Binding translation initiation factor IF-3: a designed minibinder and its mutants, worked through

The target is translation initiation factor IF-3, which helps bacteria begin protein synthesis; the chain used here may be a single domain of it. The binder is an 85-residue helical minibinder. Every structure and every effect on binding described below is computed by a prediction model, and none has been measured at the bench.

Target sequence: MNKTIRTNGAIRARELRVIGSDGEQLGVMSLRDALAAAEEAGLDLVEISPNANPPVAKIVNWGKYRYQKMKDQQRNRKLAKASDLKQMRFGLKIGQGDLEVKLRKVRKFLEEGHKVRIQVIYKGREMAHKEIGYELIEKITALLEEVAIVEQKPQMAGRNLSVVIRSK
Starting binder sequence: SREELARVVAAALRVLRRMDLPEELREYRESLIARIERLLEEPEIDPRKALEIARRIYYMVAVENPDDPELQREAEEAFERARAQ

This is the structural model for those sequences.
Amino acid sequence: MNKTIRTNGAIRARELRVIGSDGEQLGVMSLRDALAAAEEAGLDLVEISPNANPPVAKIVNWGKYRYQKMKDQQRNRKLAKASDLKQMRFGLKIGQGDLEVKLRKVRKFLEEGHKVRIQVIYKGREMAHKEIGYELIEKITALLEEVAIVEQKPQMAGRNLSVVIRSK
Amino acid sequence: SREELARVVAAALRVLRRMDLPEELREYRESLIARIERLLEEPEIDPRKALEIARRIYYMVAVENPDDPELQREAEEAFERARAQ
Repeated sequence: MNKTIRTNGAIRARELRVIGSDGEQLGVMSLRDALAAAEEAGLDLVEISPNANPPVAKIVNWGKYRYQKMKDQQRNRKLAKASDLKQMRFGLKIGQGDLEVKLRKVRKFLEEGHKVRIQVIYKGREMAHKEIGYELIEKITALLEEVAIVEQKPQMAGRNLSVVIRSK
Repeated sequence: SREELARVVAAALRVLRRMDLPEELREYRESLIARIERLLEEPEIDPRKALEIARRIYYMVAVENPDDPELQREAEEAFERARAQ
């Protein structure tokens, strides 16, 4: 259901609880008085809570308000999309070319709003050389640090050293 | 500043010496200690090397000493201070 935000003359309520541009409560007043207050401030009257009793309106710069609301909606869509957890496995002896290919995929997942579990897998006698995995997971997260934050610090489960990252 | 980077690296070194590590990391710990001590003797400390060391030690303590939250906090503080440089 599309929500229509009413401004100025489109507002139909007879009375409104009005919030000033600095967040101050101006109290309950008629629509006419609320419109006059907004005009005196050189701003717009925006019905922000139409289902309240009485409805709530705010005196704001409408362009700035719309811009901020649009940014908040984009953030919320990104968070909902990030419910998927992507995984990327790195062998302990990964070559530089394959490393770069996998890092590009991780960057793409992060740009799309996904969280990524980076998994460093030890095979056979590689568990005798745990330091190589520490060096690799540090290198991977360092290379991604301009776009990612560690959400879950590294953990070892069996032969699997993993860390979870998300976009900044 | 060199002084702040030295404090970060020294804090990370203290964490490394106090970690409970499995035998397969014994030689690695000694080689890393030697590398860190050399870094502390340099007239200028490379911020990228300090960050690398602090991050690696934080990751190691998080994995190897999960039941030592105080040591983990010390490592995390050193890492965060290194990142701020």

The starting design lays its second and third helices against a largely helical face of the target. That face is rich in acid: E131, E135, E138 and E145 all belong to it. Binder R55 and R56 answer with salt bridges, R55 to E138 and E145, R56 to E135 and E138. Beside them, binder Y59 and V63 cover a less charged patch that includes target I137, T141, Y134 and P154. Binder E64 pairs with target K130, and Q72, on the fourth helix, hydrogen-bonds to target K153. One feature looks awkward: binder E52 sits near target E138, acid facing acid. Each mutant below is compared with the working design, meaning the best one so far.

Problem. Y28→R/Y59→N changes two tyrosines. Y28 rests on target E131; Y59 covers I137, E138, T141 and P154 and hydrogen-bonds to T141. Explain how the pair of replacements changes binding to the target.
Solution. It erodes binding, by a large predicted margin. The model finds no settled pose, so new contacts cannot be read. A likely reason is that asparagine is too small and polar to replace an aromatic ring at 59, though the two changes are not separated here.

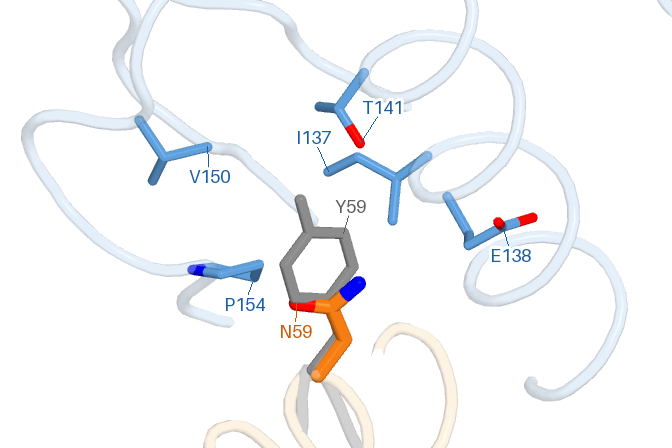
Close-up of Y59→N laid onto the earlier design's pose, with the old side chain gray, the new one orange and target residues I137, E138, T141, V150 and P154 blue. These views use one predicted model apiece and draw its polar contacts as dashes; a bond that most other predictions lack is treated as absent in the text.

Problem. Y59→E/V63→L starts again from the original design. Y59 has the contacts just described, and V63 lies against target Y134, P154 and Q155. I need a binder at least as good as the working design. Does this mutant clear that bar?
Solution. No, it is predicted to fall far short, again without a dependable pose. Glutamate at 59 would put a negative charge near target E138, which probably hurts; what leucine does at 63 cannot be told from this pair.

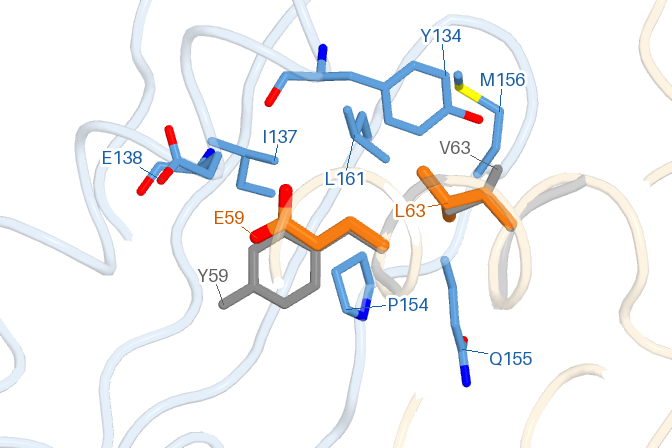
Close-up of Y59→E and V63→L laid onto the earlier design's pose, with target residues Y134, I137, E138, P154, Q155, M156 and L161.

Problem. V63→S is a single replacement at the valine that touches target Y134, P154 and Q155. Does this mutant lose affinity for the target?
Solution. Yes, a large loss of affinity is predicted, and the model cannot place the binder with confidence. Serine is smaller and more polar than valine, so it likely gives up greasy contact with Y134 and P154. With nothing else altered, the loss belongs to this change.

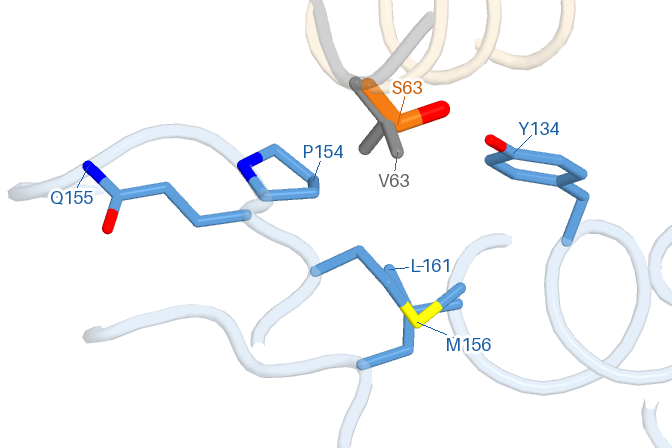
Close-up of V63→S laid onto the earlier design's pose, with target residues Y134, P154, Q155, M156 and L161.

Problem. Y28→L/V63→S pairs that serine with a leucine at 28, where the tyrosine rests on target E131. Explain how the two replacements change binding.
Solution. They erode it, and the predicted drop is large. No reliable pose emerges. Serine at 63 is costly by itself, so it may account for the result; leucine at 28 evidently does not rescue it, and its own effect stays hidden.

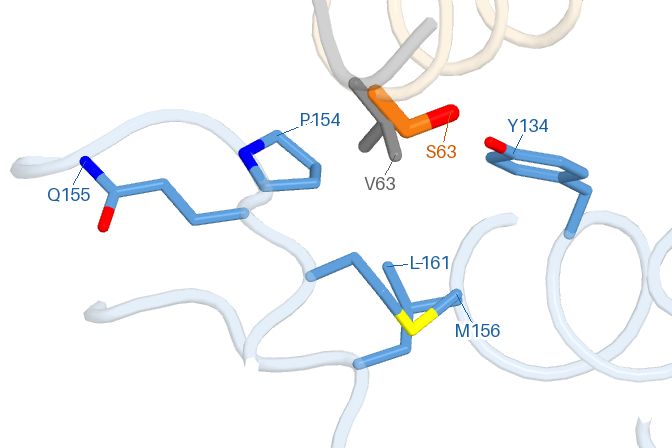
Close-up of V63→S, from the mutant that also carries Y28→L, laid onto the earlier design's pose with target residues Y134, P154, Q155, M156 and L161.

Problem. Y28→M/R55→Q alters the tyrosine on target E131 and the arginine that lies along E138 and A142 while forming salt bridges with E138 and E145. The requirement is a binder no worse than the working design. Does this mutant meet it?
Solution. No, the prediction puts it far below, with no trustworthy pose. Glutamine is polar but uncharged, so it cannot form the salt bridges that arginine makes. That is a plausible cause, but methionine at 28 may contribute too.

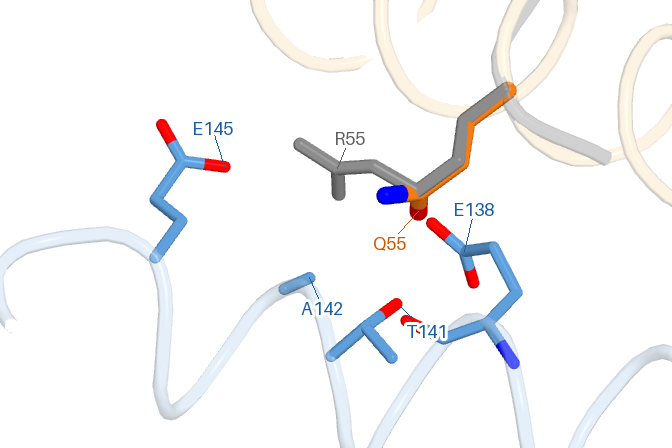
Close-up of R55→Q laid onto the earlier design's pose, with target residues E138, T141, A142 and E145.

Problem. R56→V/V63→I replaces the arginine that touches target E135 and bridges to E135 and E138, and enlarges the valine beside Y134, P154 and Q155. Is affinity for the target lost?
Solution. Yes, and heavily, according to the model, which offers no clear pose. Valine removes a positive charge from an acidic neighborhood, while isoleucine adds bulk at 63. Either could be responsible, and this mutant cannot say which.

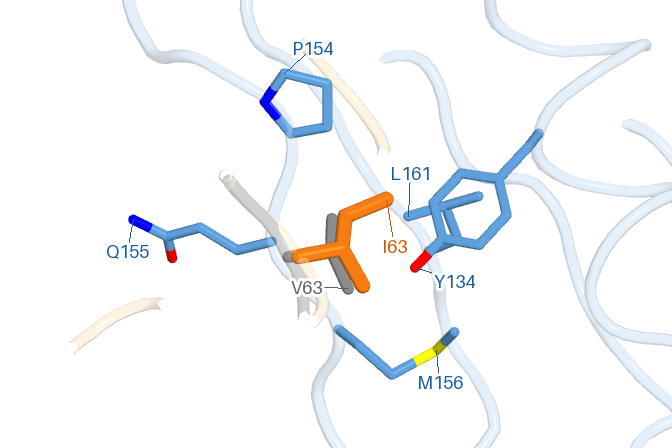
Close-up of V63→I laid onto the earlier design's pose, with target residues Y134, P154, Q155, M156 and L161.

Problem. R55→Y tests the other arginine alone, the one that reaches target E138, A142 and E145. Explain what this replacement does to binding.
Solution. It erodes binding, with a large predicted loss and no firm pose. Tyrosine has size but no positive charge, so the likely cost is the pair of salt bridges to E138 and E145.

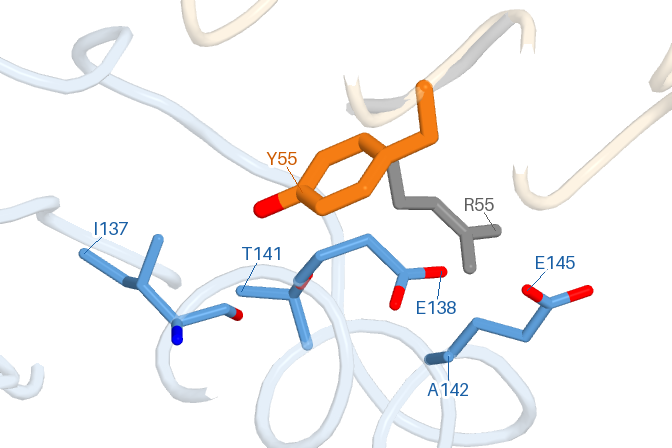
Close-up of R55→Y laid onto the earlier design's pose, with target residues I137, E138, T141, A142 and E145.

Problem. S31→R sits on the second helix, where the serine has no steady contact with the target. Does the mutant at least equal the working design?
Solution. Yes, and it surpasses it by a large predicted margin, so R31 is carried forward. The new arginine only grazes target E131. Opposite charges suit each other there, but so slight a contact does not fully explain so large a gain.

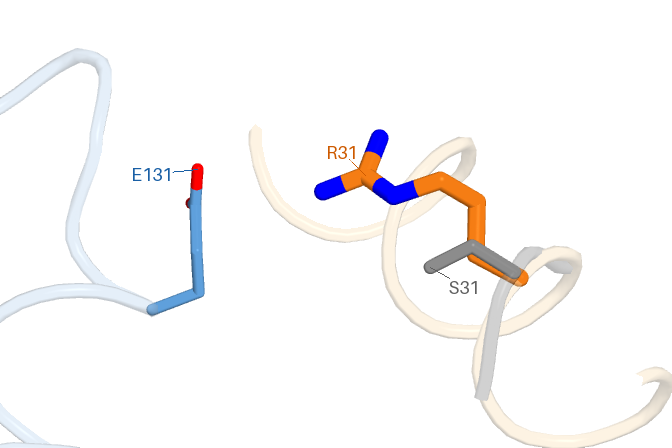
Close-up of S31→R with target residue E131.

Problem. R55→K/Q72→R is built on the design with R31. There R55 lies on target E138 and A142 and bridges to E145, while Q72 hydrogen-bonds to target K153. Does this mutant lose affinity?
Solution. Yes, a large loss is predicted, and the pose is not resolved. Lysine keeps the charge at 55, so charge alone may not be enough there; equally, arginine at 72 would bring a positive charge toward K153. The pair leaves both explanations open.

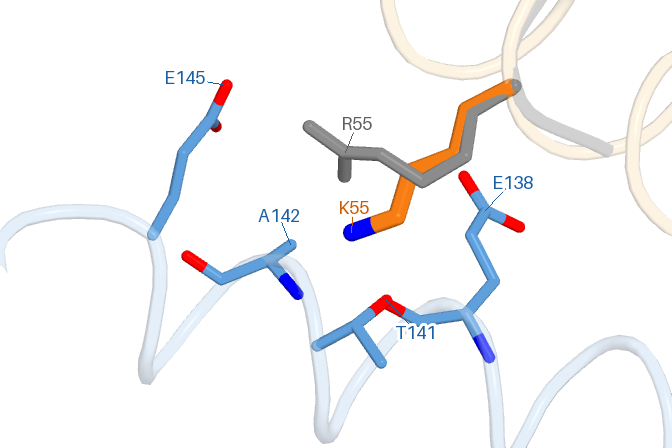
Close-up of R55→K laid onto the earlier design's pose, with target residues E138, T141, A142 and E145.

Problem. Y59→F removes only the hydroxyl from the tyrosine that covers target I137, E138, T141 and P154 and hydrogen-bonds to T141. Explain how this changes binding.
Solution. It leaves predicted binding about as it is, and the working design stays unchanged. F59 keeps all four neighbors and adds V150, while Y58 loses its contact with K153. The retained aromatic contact probably makes up for the lost hydrogen bond.

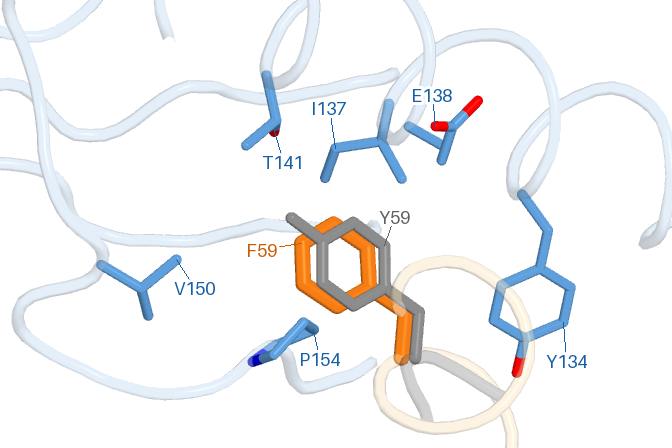
Close-up of Y59→F with target residues Y134, I137, E138, T141, V150 and P154.

Problem. Y28→F makes the same small cut at the tyrosine resting on target E131. Is the result at least as good as the working design?
Solution. No, it is predicted to fall far short. F28 still touches E131, but L25 loses its contact with that residue. Phenylalanine lacks the polar hydroxyl, which may matter beside an acid, yet the contacts do not account for so large a drop.

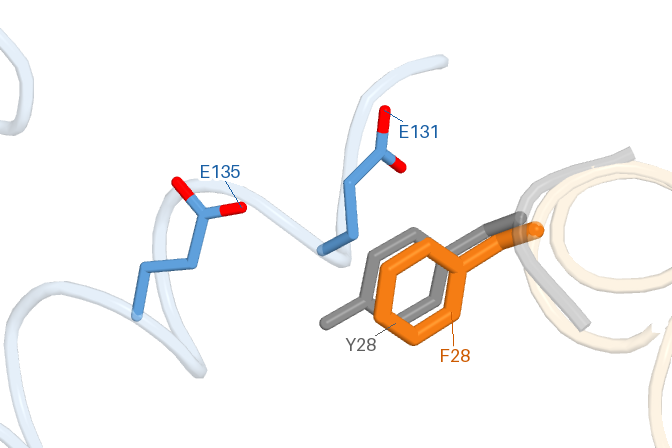
Close-up of Y28→F with target residues E131 and E135.

Problem. Y28→F/Y58→W adds a larger ring at 58, where the tyrosine touches target K153. Does this mutant lose affinity for the target?
Solution. Yes, the predicted loss is large. W58 meets V150 as well as K153, and E76 gains a salt bridge with K153. Against that, R56 loses its bridge to E135 and E64 its contact with Y134. Since Y28→F is costly alone, the tryptophan cannot be blamed; its added contacts simply do not offset the loss.

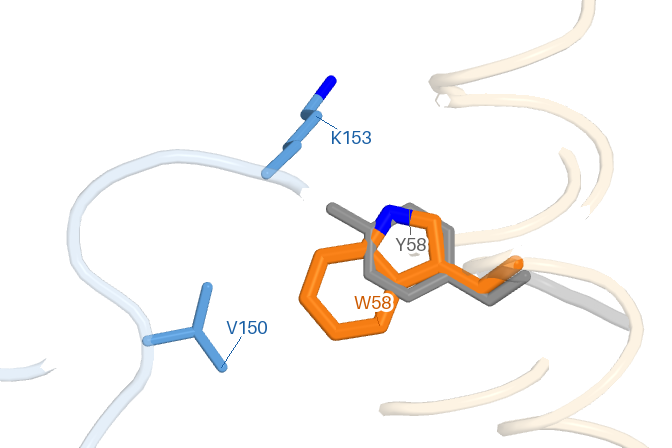
Close-up of Y58→W with target residues V150 and K153.

Problem. R55→V/R56→N removes both arginines, which together touch E135, E138 and A142 and bridge to E135, E138 and E145. Explain how binding responds.
Solution. Binding is predicted to erode, and the binder settles in a different pose. V55 now touches target K64, while N56 touches N61 and hydrogen-bonds to the backbone of G63. Without two positive charges, the binder probably has less to hold it on the acidic face.

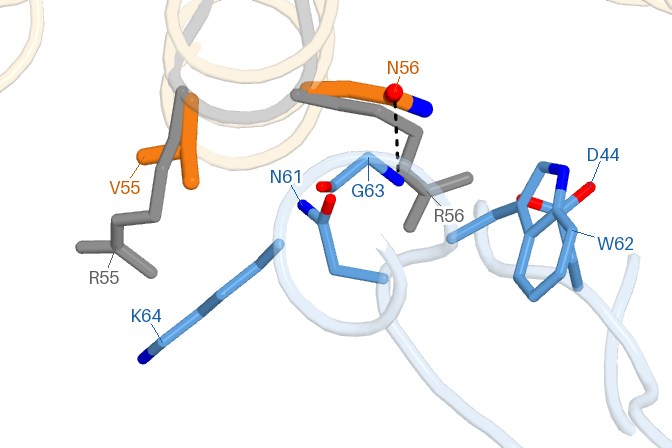
Close-up of R55→V and R56→N, with the old binder laid onto the new pose and target residues D44, N61, W62, G63 and K64.

Problem. R56→I/Y59→F replaces one arginine, which touches and bridges to target E135 and E138, and brings back the phenylalanine at 59. Does this mutant clear the bar set by the working design?
Solution. Yes, it surpasses it in the prediction, and both changes are kept. I56 touches E138, F59 meets I137, T141, V150 and P154, L25 reaches Y134, and Y28 now touches and hydrogen-bonds to E135. Y59→F alone is roughly neutral, so the gain points to isoleucine at 56, by itself or in combination. Perhaps giving up R56's bridges is repaid by the new contacts around Y28.

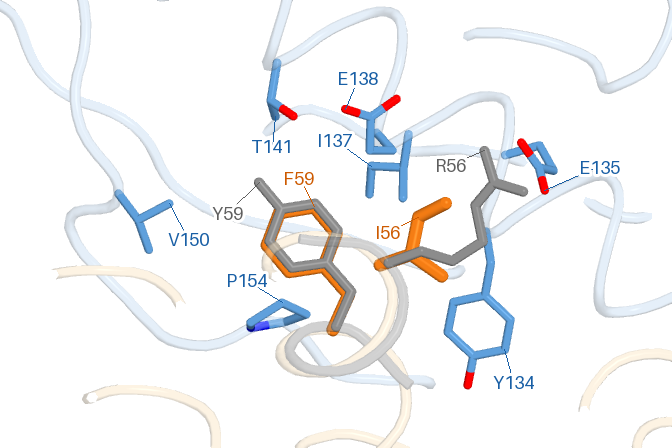
Close-up of R56→I and Y59→F with target residues Y134, E135, I137, E138, T141, V150 and P154.

Problem. E24→Q/E52→S neutralizes two acids. E24 touches target K130, and E52 lies against E138 with like charges close at E135 and E138. Does affinity suffer?
Solution. No, the mutant is predicted to gain affinity, and it becomes the working design. Q24 stays on K130, S52 hydrogen-bonds to E138, and L51 gains contact with E145. Relief of the acid-to-acid repulsion at 52 is a reasonable explanation, though the two changes are not tested apart.

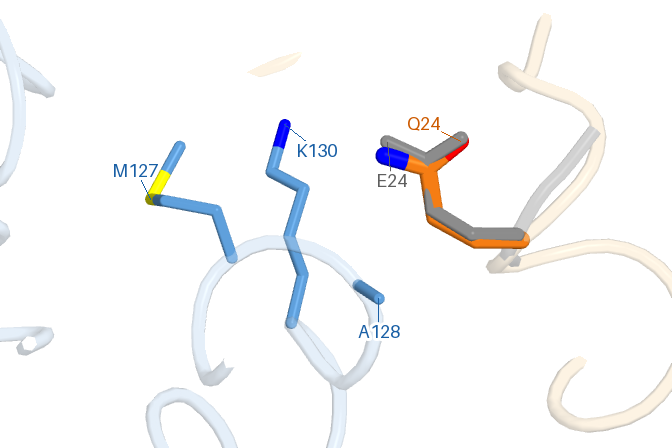
Close-up of E24→Q with target residues M127, A128 and K130.

Problem. L25→F/R55→A enlarges the leucine on target K130, E131 and Y134 and trims the arginine that touches E138, T141 and A142 and bridges to E138 and E145. Explain how binding changes.
Solution. It erodes, by a plain predicted margin, and the working design stands. F25 keeps all three neighbors and Q24 gains contacts at A128 and K130, but A55 has only a faint touch on E138, and R83 loses its bridge to E145. Losing positive charge near E138 and E145 is the likelier cause, though the pair does not prove it.

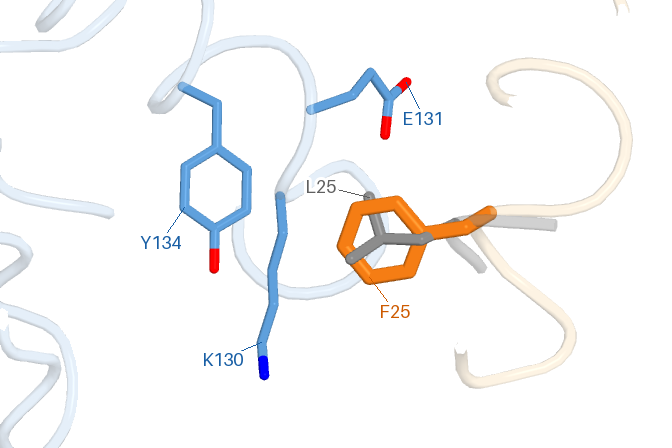
Close-up of L25→F with target residues K130, E131 and Y134.

The best design overall therefore carries E24→Q, S31→R, E52→S, R56→I and Y59→F, and is predicted to bind far better than the starting one.

Final binder sequence: SREELARVVAAALRVLRRMDLPEQLREYRERLIARIERLLEEPEIDPRKALSIARIIYFMVAVENPDDPELQREAEEAFERARAQ

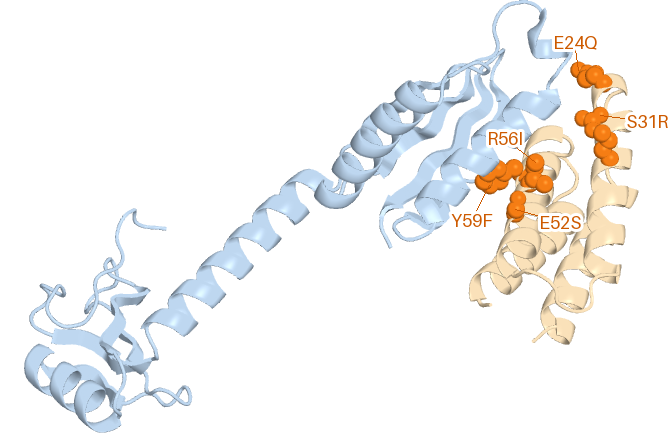
The whole final complex, with the target pale blue, the binder pale orange and the side chains that differ from the start shown as orange spheres.

What does this target want from a binder? The predictions favor a positive charge facing its acidic helix, above all arginine at 55, which bridges to E138 and E145. Tyrosine there is costly alone, and glutamine, lysine, valine and alanine all appear in weaker mutants, though each with a companion change. Arginine at 31 helps greatly, for reasons its slight contact leaves partly open. Charge is not needed everywhere: isoleucine at 56 appears in a better design, while valine and asparagine there appear only in weaker pairs.

Position 59 favors an aromatic ring, with or without the hydroxyl, over asparagine or glutamate. Position 28 favors tyrosine, since even phenylalanine costs much. Position 63 favors valine: serine is clearly poor, while leucine and isoleucine remain uncertain because they came with other changes. Glutamine at 24 and serine at 52 are favored as a pair. The thing to avoid is acid set against the target's own acids, as at the original E52, and small polar residues where the binder needs to cover Y134 and P154.